Biochemist: The target is a putative bacterial pterin-4-alpha-carbinolamine dehydratase.

Target sequence: MSELKEKHCTPCKKETTPLNAEEIKHFKKKINEDWKVVDDKKIRKSFSVKDFNAAIAFAQKIAVLADEEDHHPDLGVHYGSVEVEISTHNIGGLSPNDFILAAKIDAI

Starting nanobody: QLQLVESGGGLVQAGGSMRLSCAASRNIDEMIVGWHRQAPGKQRELVARIYVDIPSYADSVKGRFTISRDNTKNTVYLQMNSLKVEDTAVYYCAALVPGEDGLYWGQGTQVTVSS

Folding the sequences together gives this model.
């Protein structure tokens, strides 16, 4: 089984059906256990960091990765944490890309 | 590169059964493989798909259609029972391969259900 972090995000066509609950459970096993599934439409994880400068630095690393993959999360940058939320907006749910990006963020 | 080759379509009377096959040119273990159909004048719709051993179905076919796979043959099957005239469509095999561009599509196979 290939590691998700070694794959690349690819364009997800609008007609693609989002992952269903059982498929999501299978993909979730391939990423850090702290990722939470929200309404079968998003995944979310909070990353603890030292202070606000560290939060900005971590967010910048995520931004570089997201631009490389052309798949972008929503970020909440706070003193001591970065909240990361990933979904595939054009299909209104989750795709394998969301889990690929999550695995890459885990490896930062 | 992935090639998908459908077989098994044709003409069947309402209430009858038919089995479609989709042979893939490489291993399907990590693919999401399924069947879409397009009736005349309608949008293509997902009918069933399977990921690993997790099947899913459109509401309109639940209890009548069964999707399965044989990884040793790189083949996905759609068993269609209790066929209705409204099941008449071109059935397309499609595969989503995580990390590869878009959906791969077969050429389609016609299923015609006569009353």
């Amino acid at each position: 089984m290939s590691e998700l972090k070694e794959k690349h995000c690819t364009p997800c066509k609008k007609e693609t059906t989002p992952l269903n609950a059982e498929e999501i459970k299978h993909f979730k096993k391939k990423i850090n256990e702290d990722w939470k599934v929200v309404d079968d439409k998003k995944i979310r994880k909070s990353f603890s960091v030292k202070d606000f400068n560290a939060a900005i630095a971590f967010a910048q690393k995520i931004a570089v990765l997201a631009d490389e993959e052309d798949h972008h999360p929503d970020l909440g940058v706070h003193y001591g944490s970065v909240e990361v939320e990933i979904s595939t907006h054009n299909i209104g749910g989750l795709s394998p890309n969301d889990f690929i990006l999550a695995a890459k963020i885990d490896a930062i | 590169q992935l090639q998908l080759v459908e077989s098994g379509g044709g003409l069947v009377q309402a209430g009858g059964s038919m089995r479609l096959s989709c042979a893939a040119s490489r291993n399907i273990d990590e693919m999401i493989v399924g069947w879409h159909r397009q009736a005349p004048g309608k949008q293509r719709e997902l009918v069933a798909r399977i990921y690993v051993d997790i099947p899913s179905y459109a509401d309109s076919v639940k209890g009548r259609f069964t999707i399965s796979r044989d990884n040793t043959k790189n083949t996905v099957y759609l068993q269609m029972n209790s066929l209705k005239v409204e099941d008449t469509a071109v059935y397309y095999c499609a595969a989503l391969v995580p990390g590869e561009d878009g959906l791969y599509w077969g050429q389609g196979t016609q299923v015609t259900v006569s009353s």

Structural biologist: Every structure and binding outcome here is a prediction, with no measurement behind it.

Biochemist: Numbering sequentially along each chain, what does R49->N in the binder's CDR2 do?

Structural biologist: Computed binding goes down sharply. R49 lies against target T17, hydrogen-bonds to the backbone of T17 and P18, and forms a salt bridge with target E23. With asparagine, no reliable complex emerges. A shorter, neutral side chain probably cannot reach both the backbone and the acid.

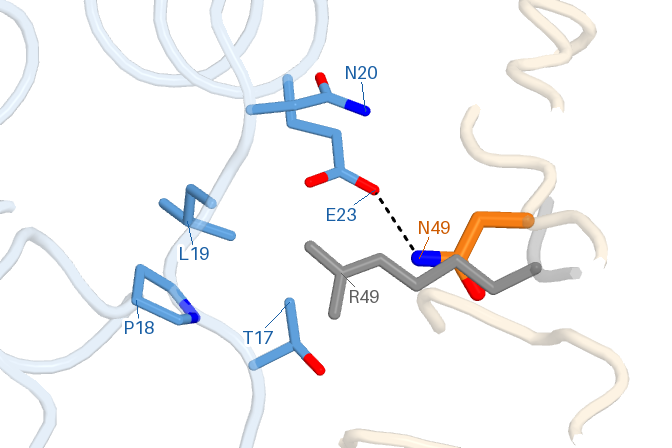
R49->N beside target T17, P18, L19, N20 and E23, with the old side chain gray, the new one orange and target residues blue. Here and below, any dashes link polar atoms that lie close in one sampled model; a bond that most other predictions lack is treated as absent in the text.

Biochemist: What about P98->I + G99->N in CDR3?

Structural biologist: That mutant ranks worse than the start. I98 keeps proline's contacts with target F27 and P96. N99 rests on target K7 and hydrogen-bonds to the H8 backbone, where glycine only grazes the surface. But binder Y51 loses target E23, and binder V52 loses target H26. The local gain may come at CDR2's expense, though neither mutation is isolated.

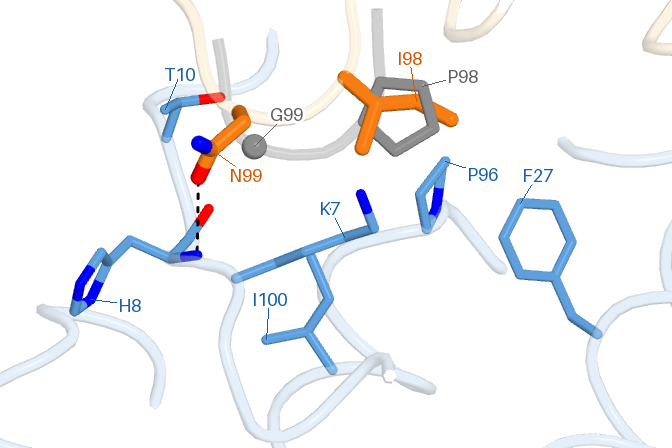
P98->I + G99->N with target K7, H8, T10, F27, P96 and I100.

Biochemist: How does Y51->S in CDR2 fare?

Structural biologist: It is predicted to bind far worse. The tyrosine covers E23, H26 and F27 on a target helix, and the serine mutant cannot be placed with confidence. Serine is probably too small and polar to cover those two rings.

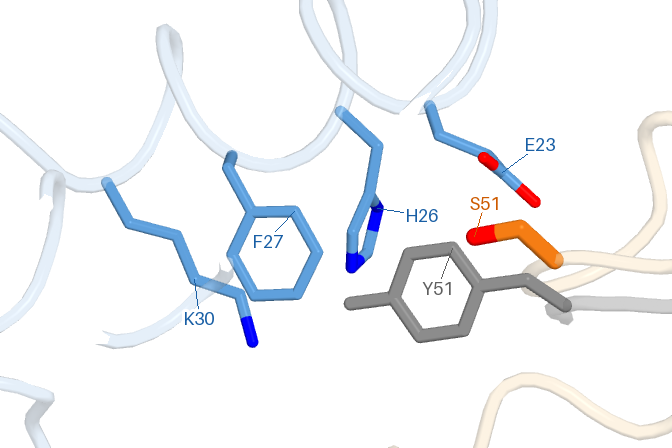
Y51->S with target E23, H26, F27 and K30.

Biochemist: And E30->K + V52->L, spanning CDR1 and CDR2?

Structural biologist: Predicted affinity is much lower, with no dependable pose. In the start, binder E30 touches target M1, hydrogen-bonds to the S2 backbone and pairs with K7, while binder V52 leans on target H26. Putting a lysine opposite K7 could cause repulsion, but the leucine may also contribute.

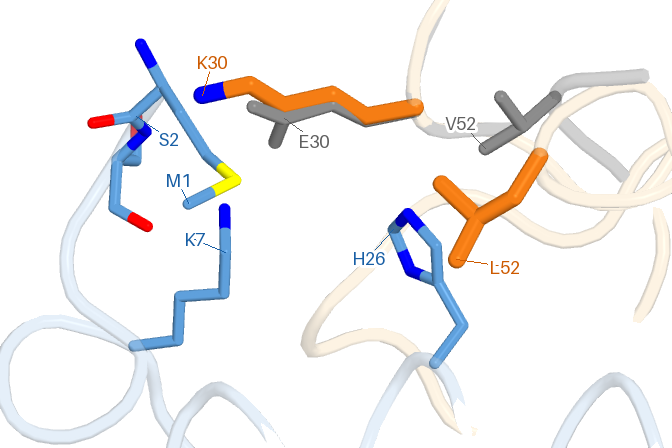
E30->K + V52->L laid onto the earlier design's pose, with target M1, S2, K7 and H26.

Biochemist: What happens with Y51->L?

Structural biologist: Computed binding goes up, and this mutant becomes the incumbent. Leucine keeps the tyrosine's contacts with target E23, H26 and F27, although binder V52 slips from H26. The patch evidently does not require an aromatic ring or a hydroxyl. A more compact hydrophobic side chain may fit it better, but the contacts alone do not explain the gain.

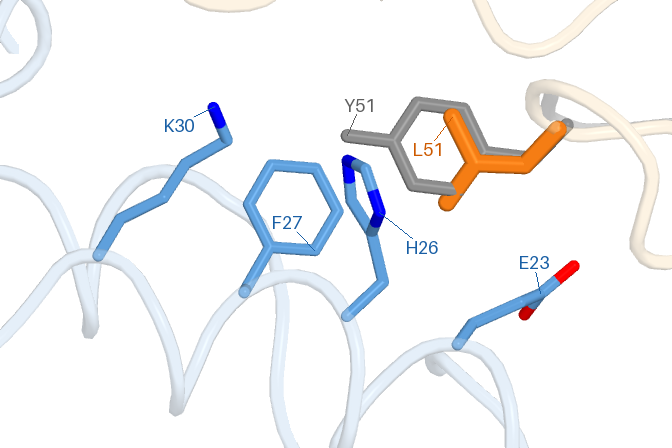
Y51->L with target E23, H26, F27 and K30.

Biochemist: With L51 carried forward, what does E30->S + R49->F do?

Structural biologist: It is predicted to weaken binding greatly, leaving no trustworthy pose. Binder E30 has no stable contact in the incumbent, whereas R49 still holds target T17, P18 and E23. Phenylalanine offers bulk without arginine's charge or hydrogen-bond donors. That makes it the likelier cause, in keeping with the asparagine result, though serine is not cleared.

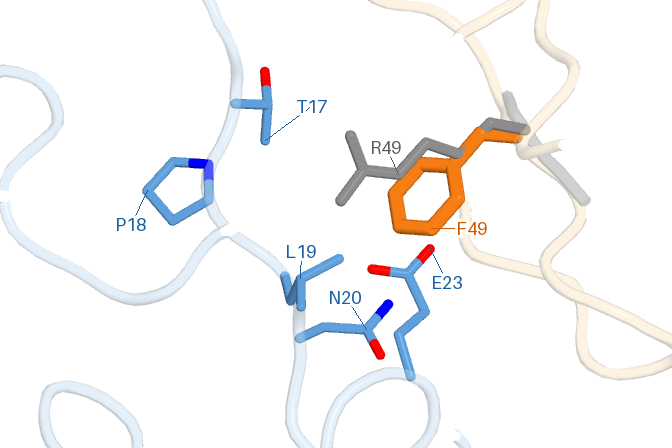
R49->F laid onto the earlier design's pose, with target T17, P18, L19, N20 and E23.

Biochemist: How about E30->N + S56->L?

Structural biologist: It ranks far worse than the incumbent. N30 only brushes target M1. In CDR2, S56 skims target N20 and E23, and leucine settles against N20, but the binder's framework residue L46 loses target T17. The bulkier side chain might shift the binder, yet these modest changes do not clearly account for so large a drop.

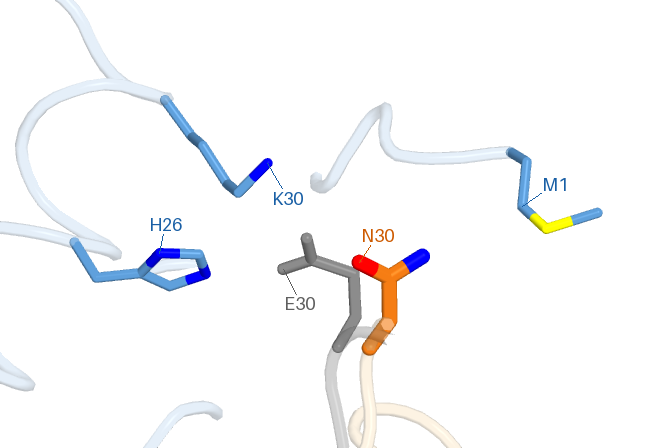
Binder E30->N with target M1, H26 and K30.

Biochemist: What does D101->I do in CDR3?

Structural biologist: Predicted affinity is lower. The aspartate makes only glancing contact with target T10 and P11, and isoleucine finds no lasting partner. Trading a charge for a hydrophobic group with nothing to bury against may be unfavorable, but the contacts say little.

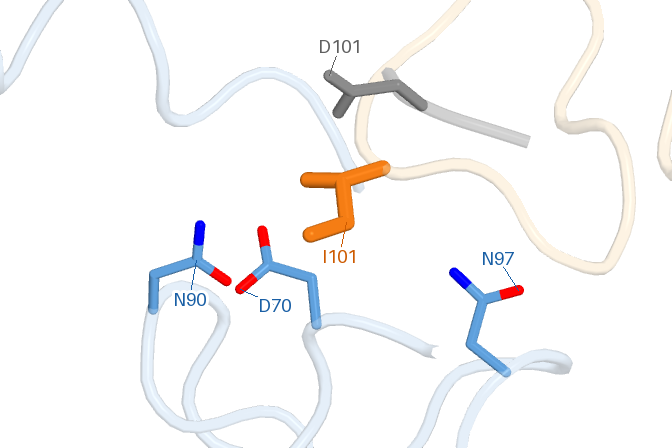
D101->I with the old binder laid onto the new pose, showing target D70, N90 and N97.

Biochemist: And V52->L + G99->S?

Structural biologist: Computed binding goes down steeply, and the binder's placement becomes uncertain. In the incumbent, V52 sits lightly against target H26, as G99 does against target K7, H8, T10 and I100. Both mutations add bulk, and serine also restricts the backbone more than glycine. Their effects cannot be separated here.

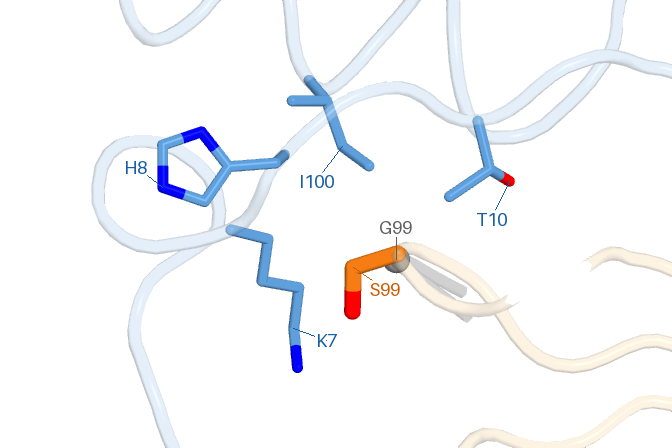
G99->S with target K7, H8, T10 and I100.

Biochemist: What about V52->Y by itself?

Structural biologist: This mutant is predicted to bind worse. Tyrosine makes fuller contact with target H26 than valine does, but neighboring binder L51 loses target F27. My inference is that making room for the ring costs a more useful hydrophobic contact.

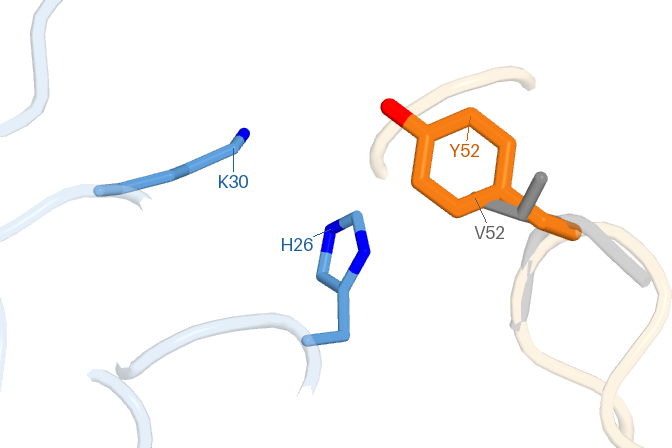
V52->Y with target H26 and K30.

Biochemist: How does G99->Q compare with the incumbent?

Structural biologist: It ranks far worse. Glutamine lies against target K7, which glycine hardly reaches, while binder P98 comes away from target F27. As a single mutation, it shows that position 99 itself is sensitive. Glycine may allow a loop shape that keeps its neighbor seated.

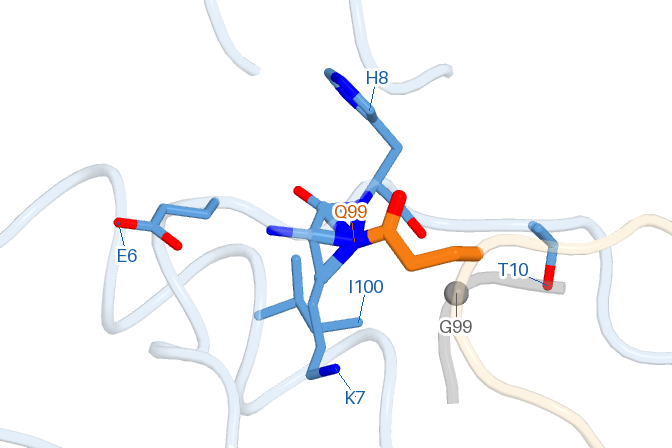
G99->Q with target E6, K7, H8, T10 and I100.

Biochemist: What comes of L96->S, also in CDR3?

Structural biologist: It is predicted to weaken binding. Binder L96 rests on target P96, and serine holds no consistent contact. Binder D101 gains contact with target P11, but apparently that does not make up for losing the nonpolar cover over P96.

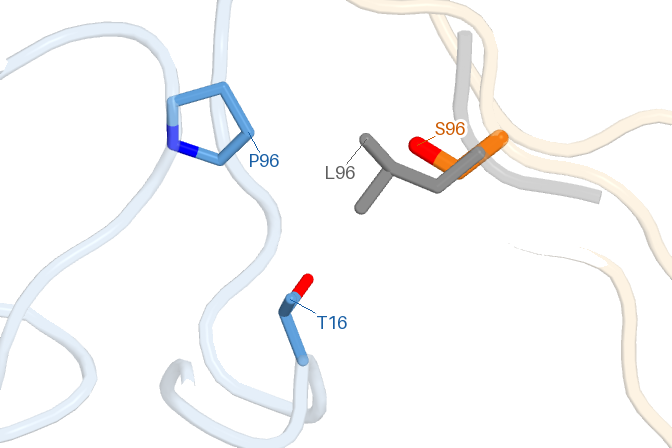
Binder L96->S with target T16 and P96.

Biochemist: And L51->A?

Structural biologist: Predicted affinity is far lower, and no convincing complex forms. Alanine's methyl group presumably cannot span target E23, H26 and F27 as leucine does. Together with the serine and tyrosine results, this suggests that position 51 needs substantial nonpolar bulk.

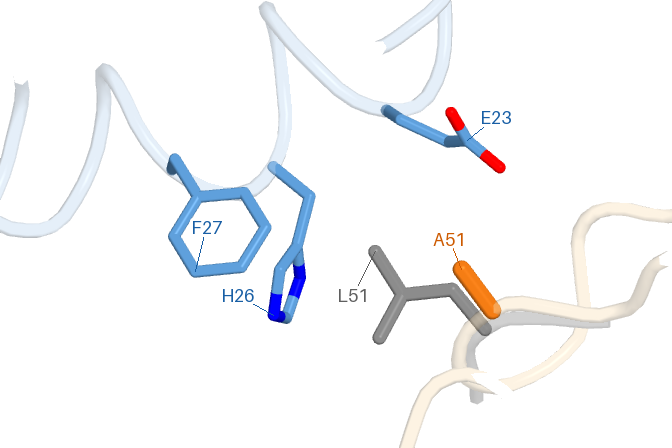
L51->A with target E23, H26 and F27.

Biochemist: What does P98->Y + L103->D do in CDR3?

Structural biologist: It is predicted to strengthen binding, so both mutations join L51 in the incumbent. Y98 retains proline's contacts with target F27 and P96 and also reaches K7, plausibly because a broad ring suits both the hydrophobic patch and lysine's long chain. L103 has no regular partner, whereas D103 forms a salt bridge with target K13. Either mutation, or both, could supply the gain.

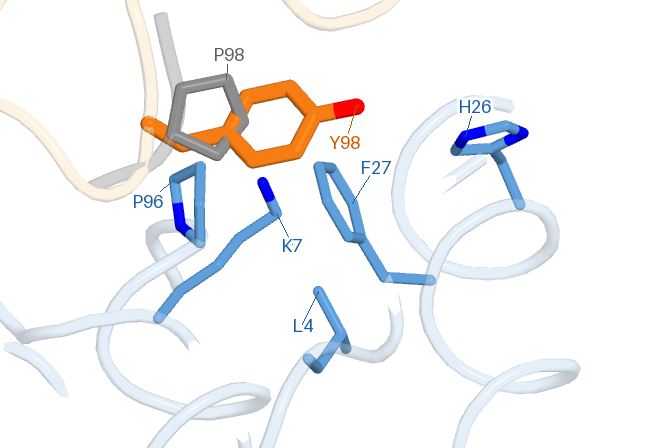
P98->Y with target L4, K7, H26, F27 and P96.

Biochemist: On that background, what about I54->R + E100->S?

Structural biologist: Computed binding goes down a long way. I54 in CDR2 lies across target E22, E23 and H26. Arginine gains a salt bridge with E22 but gives up the other two and brings its positive charge near target K29. S100 keeps the backbone hydrogen bond to target T10. Elsewhere, binder S56 gains a hydrogen bond to target N20, while D103 loses target K13. Lost packing and repulsion may outweigh the new bonds, though removing binder E100's charge could matter too.

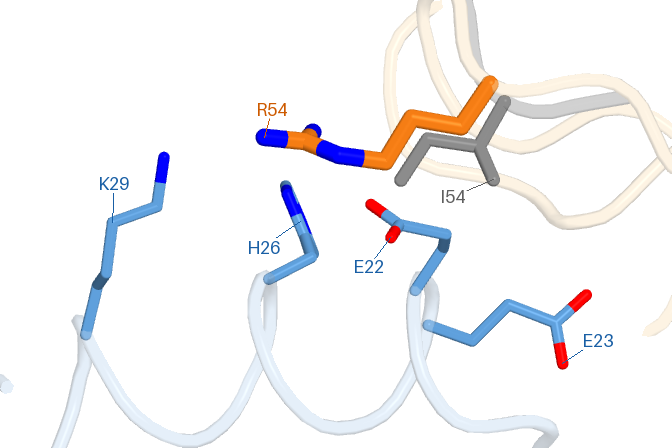
I54->R with target E22, E23, H26 and K29.

Biochemist: How does Y98->K + G99->H fare?

Structural biologist: It is predicted to bind much worse, with no credible pose. Lysine removes the ring that meets target K7, F27 and P96, and could put like charges together near K7. Histidine adds bulk where glycine just skirts the target. Either could be disruptive.

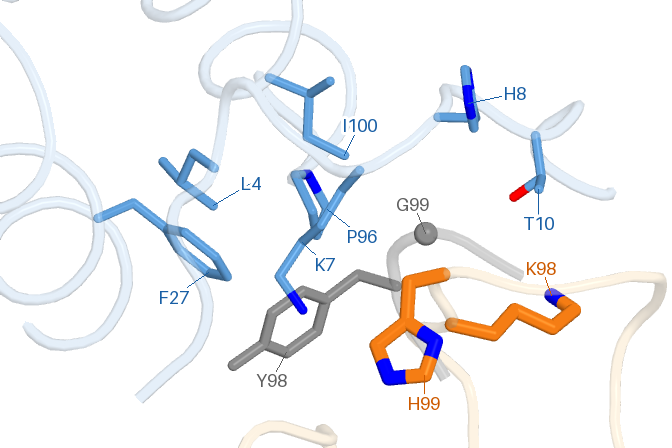
Y98->K + G99->H with target L4, K7, H8, T10, F27, P96 and I100.

Biochemist: And G99->Y?

Structural biologist: That mutant ranks worse, so the incumbent stays. Tyrosine replaces glycine's faint contacts with packing against target K7, which does not itself explain the decline. Glutamine's penalty on the earlier background is larger, so size alone seems an unlikely explanation. Glycine's backbone freedom may be what counts.

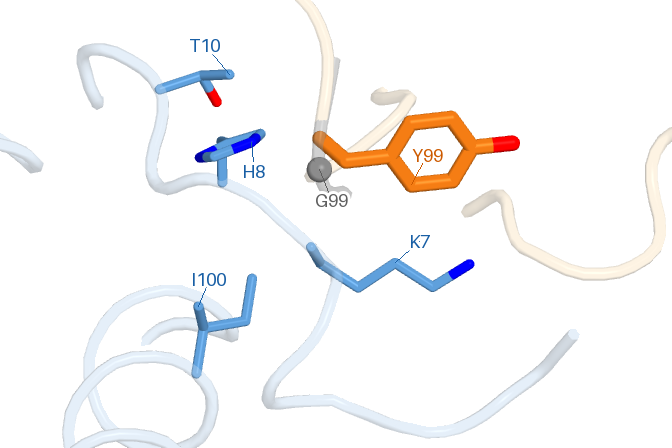
G99->Y with target K7, H8, T10 and I100.

Biochemist: Which design is best overall?

Structural biologist: The one carrying Y51->L + P98->Y + L103->D. It ranks far better than the start, and its predicted interface is moderately confident.

Final sequence: QLQLVESGGGLVQAGGSMRLSCAASRNIDEMIVGWHRQAPGKQRELVARILVDIPSYADSVKGRFTISRDNTKNTVYLQMNSLKVEDTAVYYCAALVYGEDGDYWGQGTQVTVSS

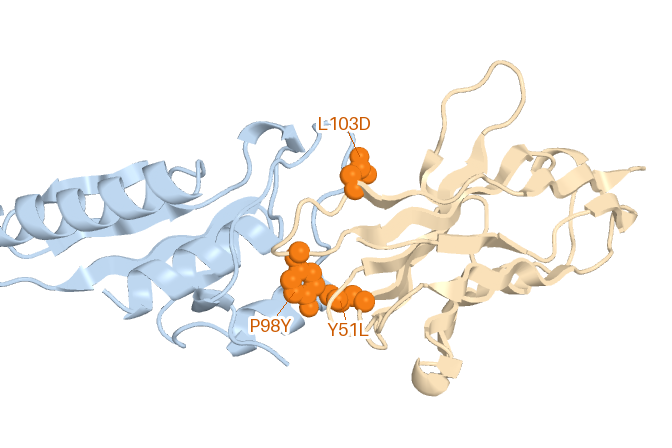
The whole final complex, with the target pale blue, the binder pale orange and the side chains that differ from the start as orange spheres.

Biochemist: So what does this target want from a binder?

Structural biologist: The predictions favor hydrophobic packing flanked by well-placed charges. In CDR2, that means arginine at 49 for target E23 and the T17 and P18 backbone, leucine at 51 for the helix face around H26 and F27, and isoleucine at 54 alongside it. In CDR3, they favor leucine over serine at 96, glycine at 99, and the pairing of Y98, on target K7, F27 and P96, with D103, opposite target K13. In the final model, binder E30 also engages target S2 and K7, and binder E100 makes a backbone hydrogen bond to target T10.

They argue against replacing binder R49 or G99, shrinking 51, enlarging 52 or putting isoleucine at 101. Positive charges near the target's lysines also look unfavorable, though that evidence comes only from double mutants. A new contact is not enough by itself, since several mutants gain one, lose another elsewhere and are predicted to bind worse.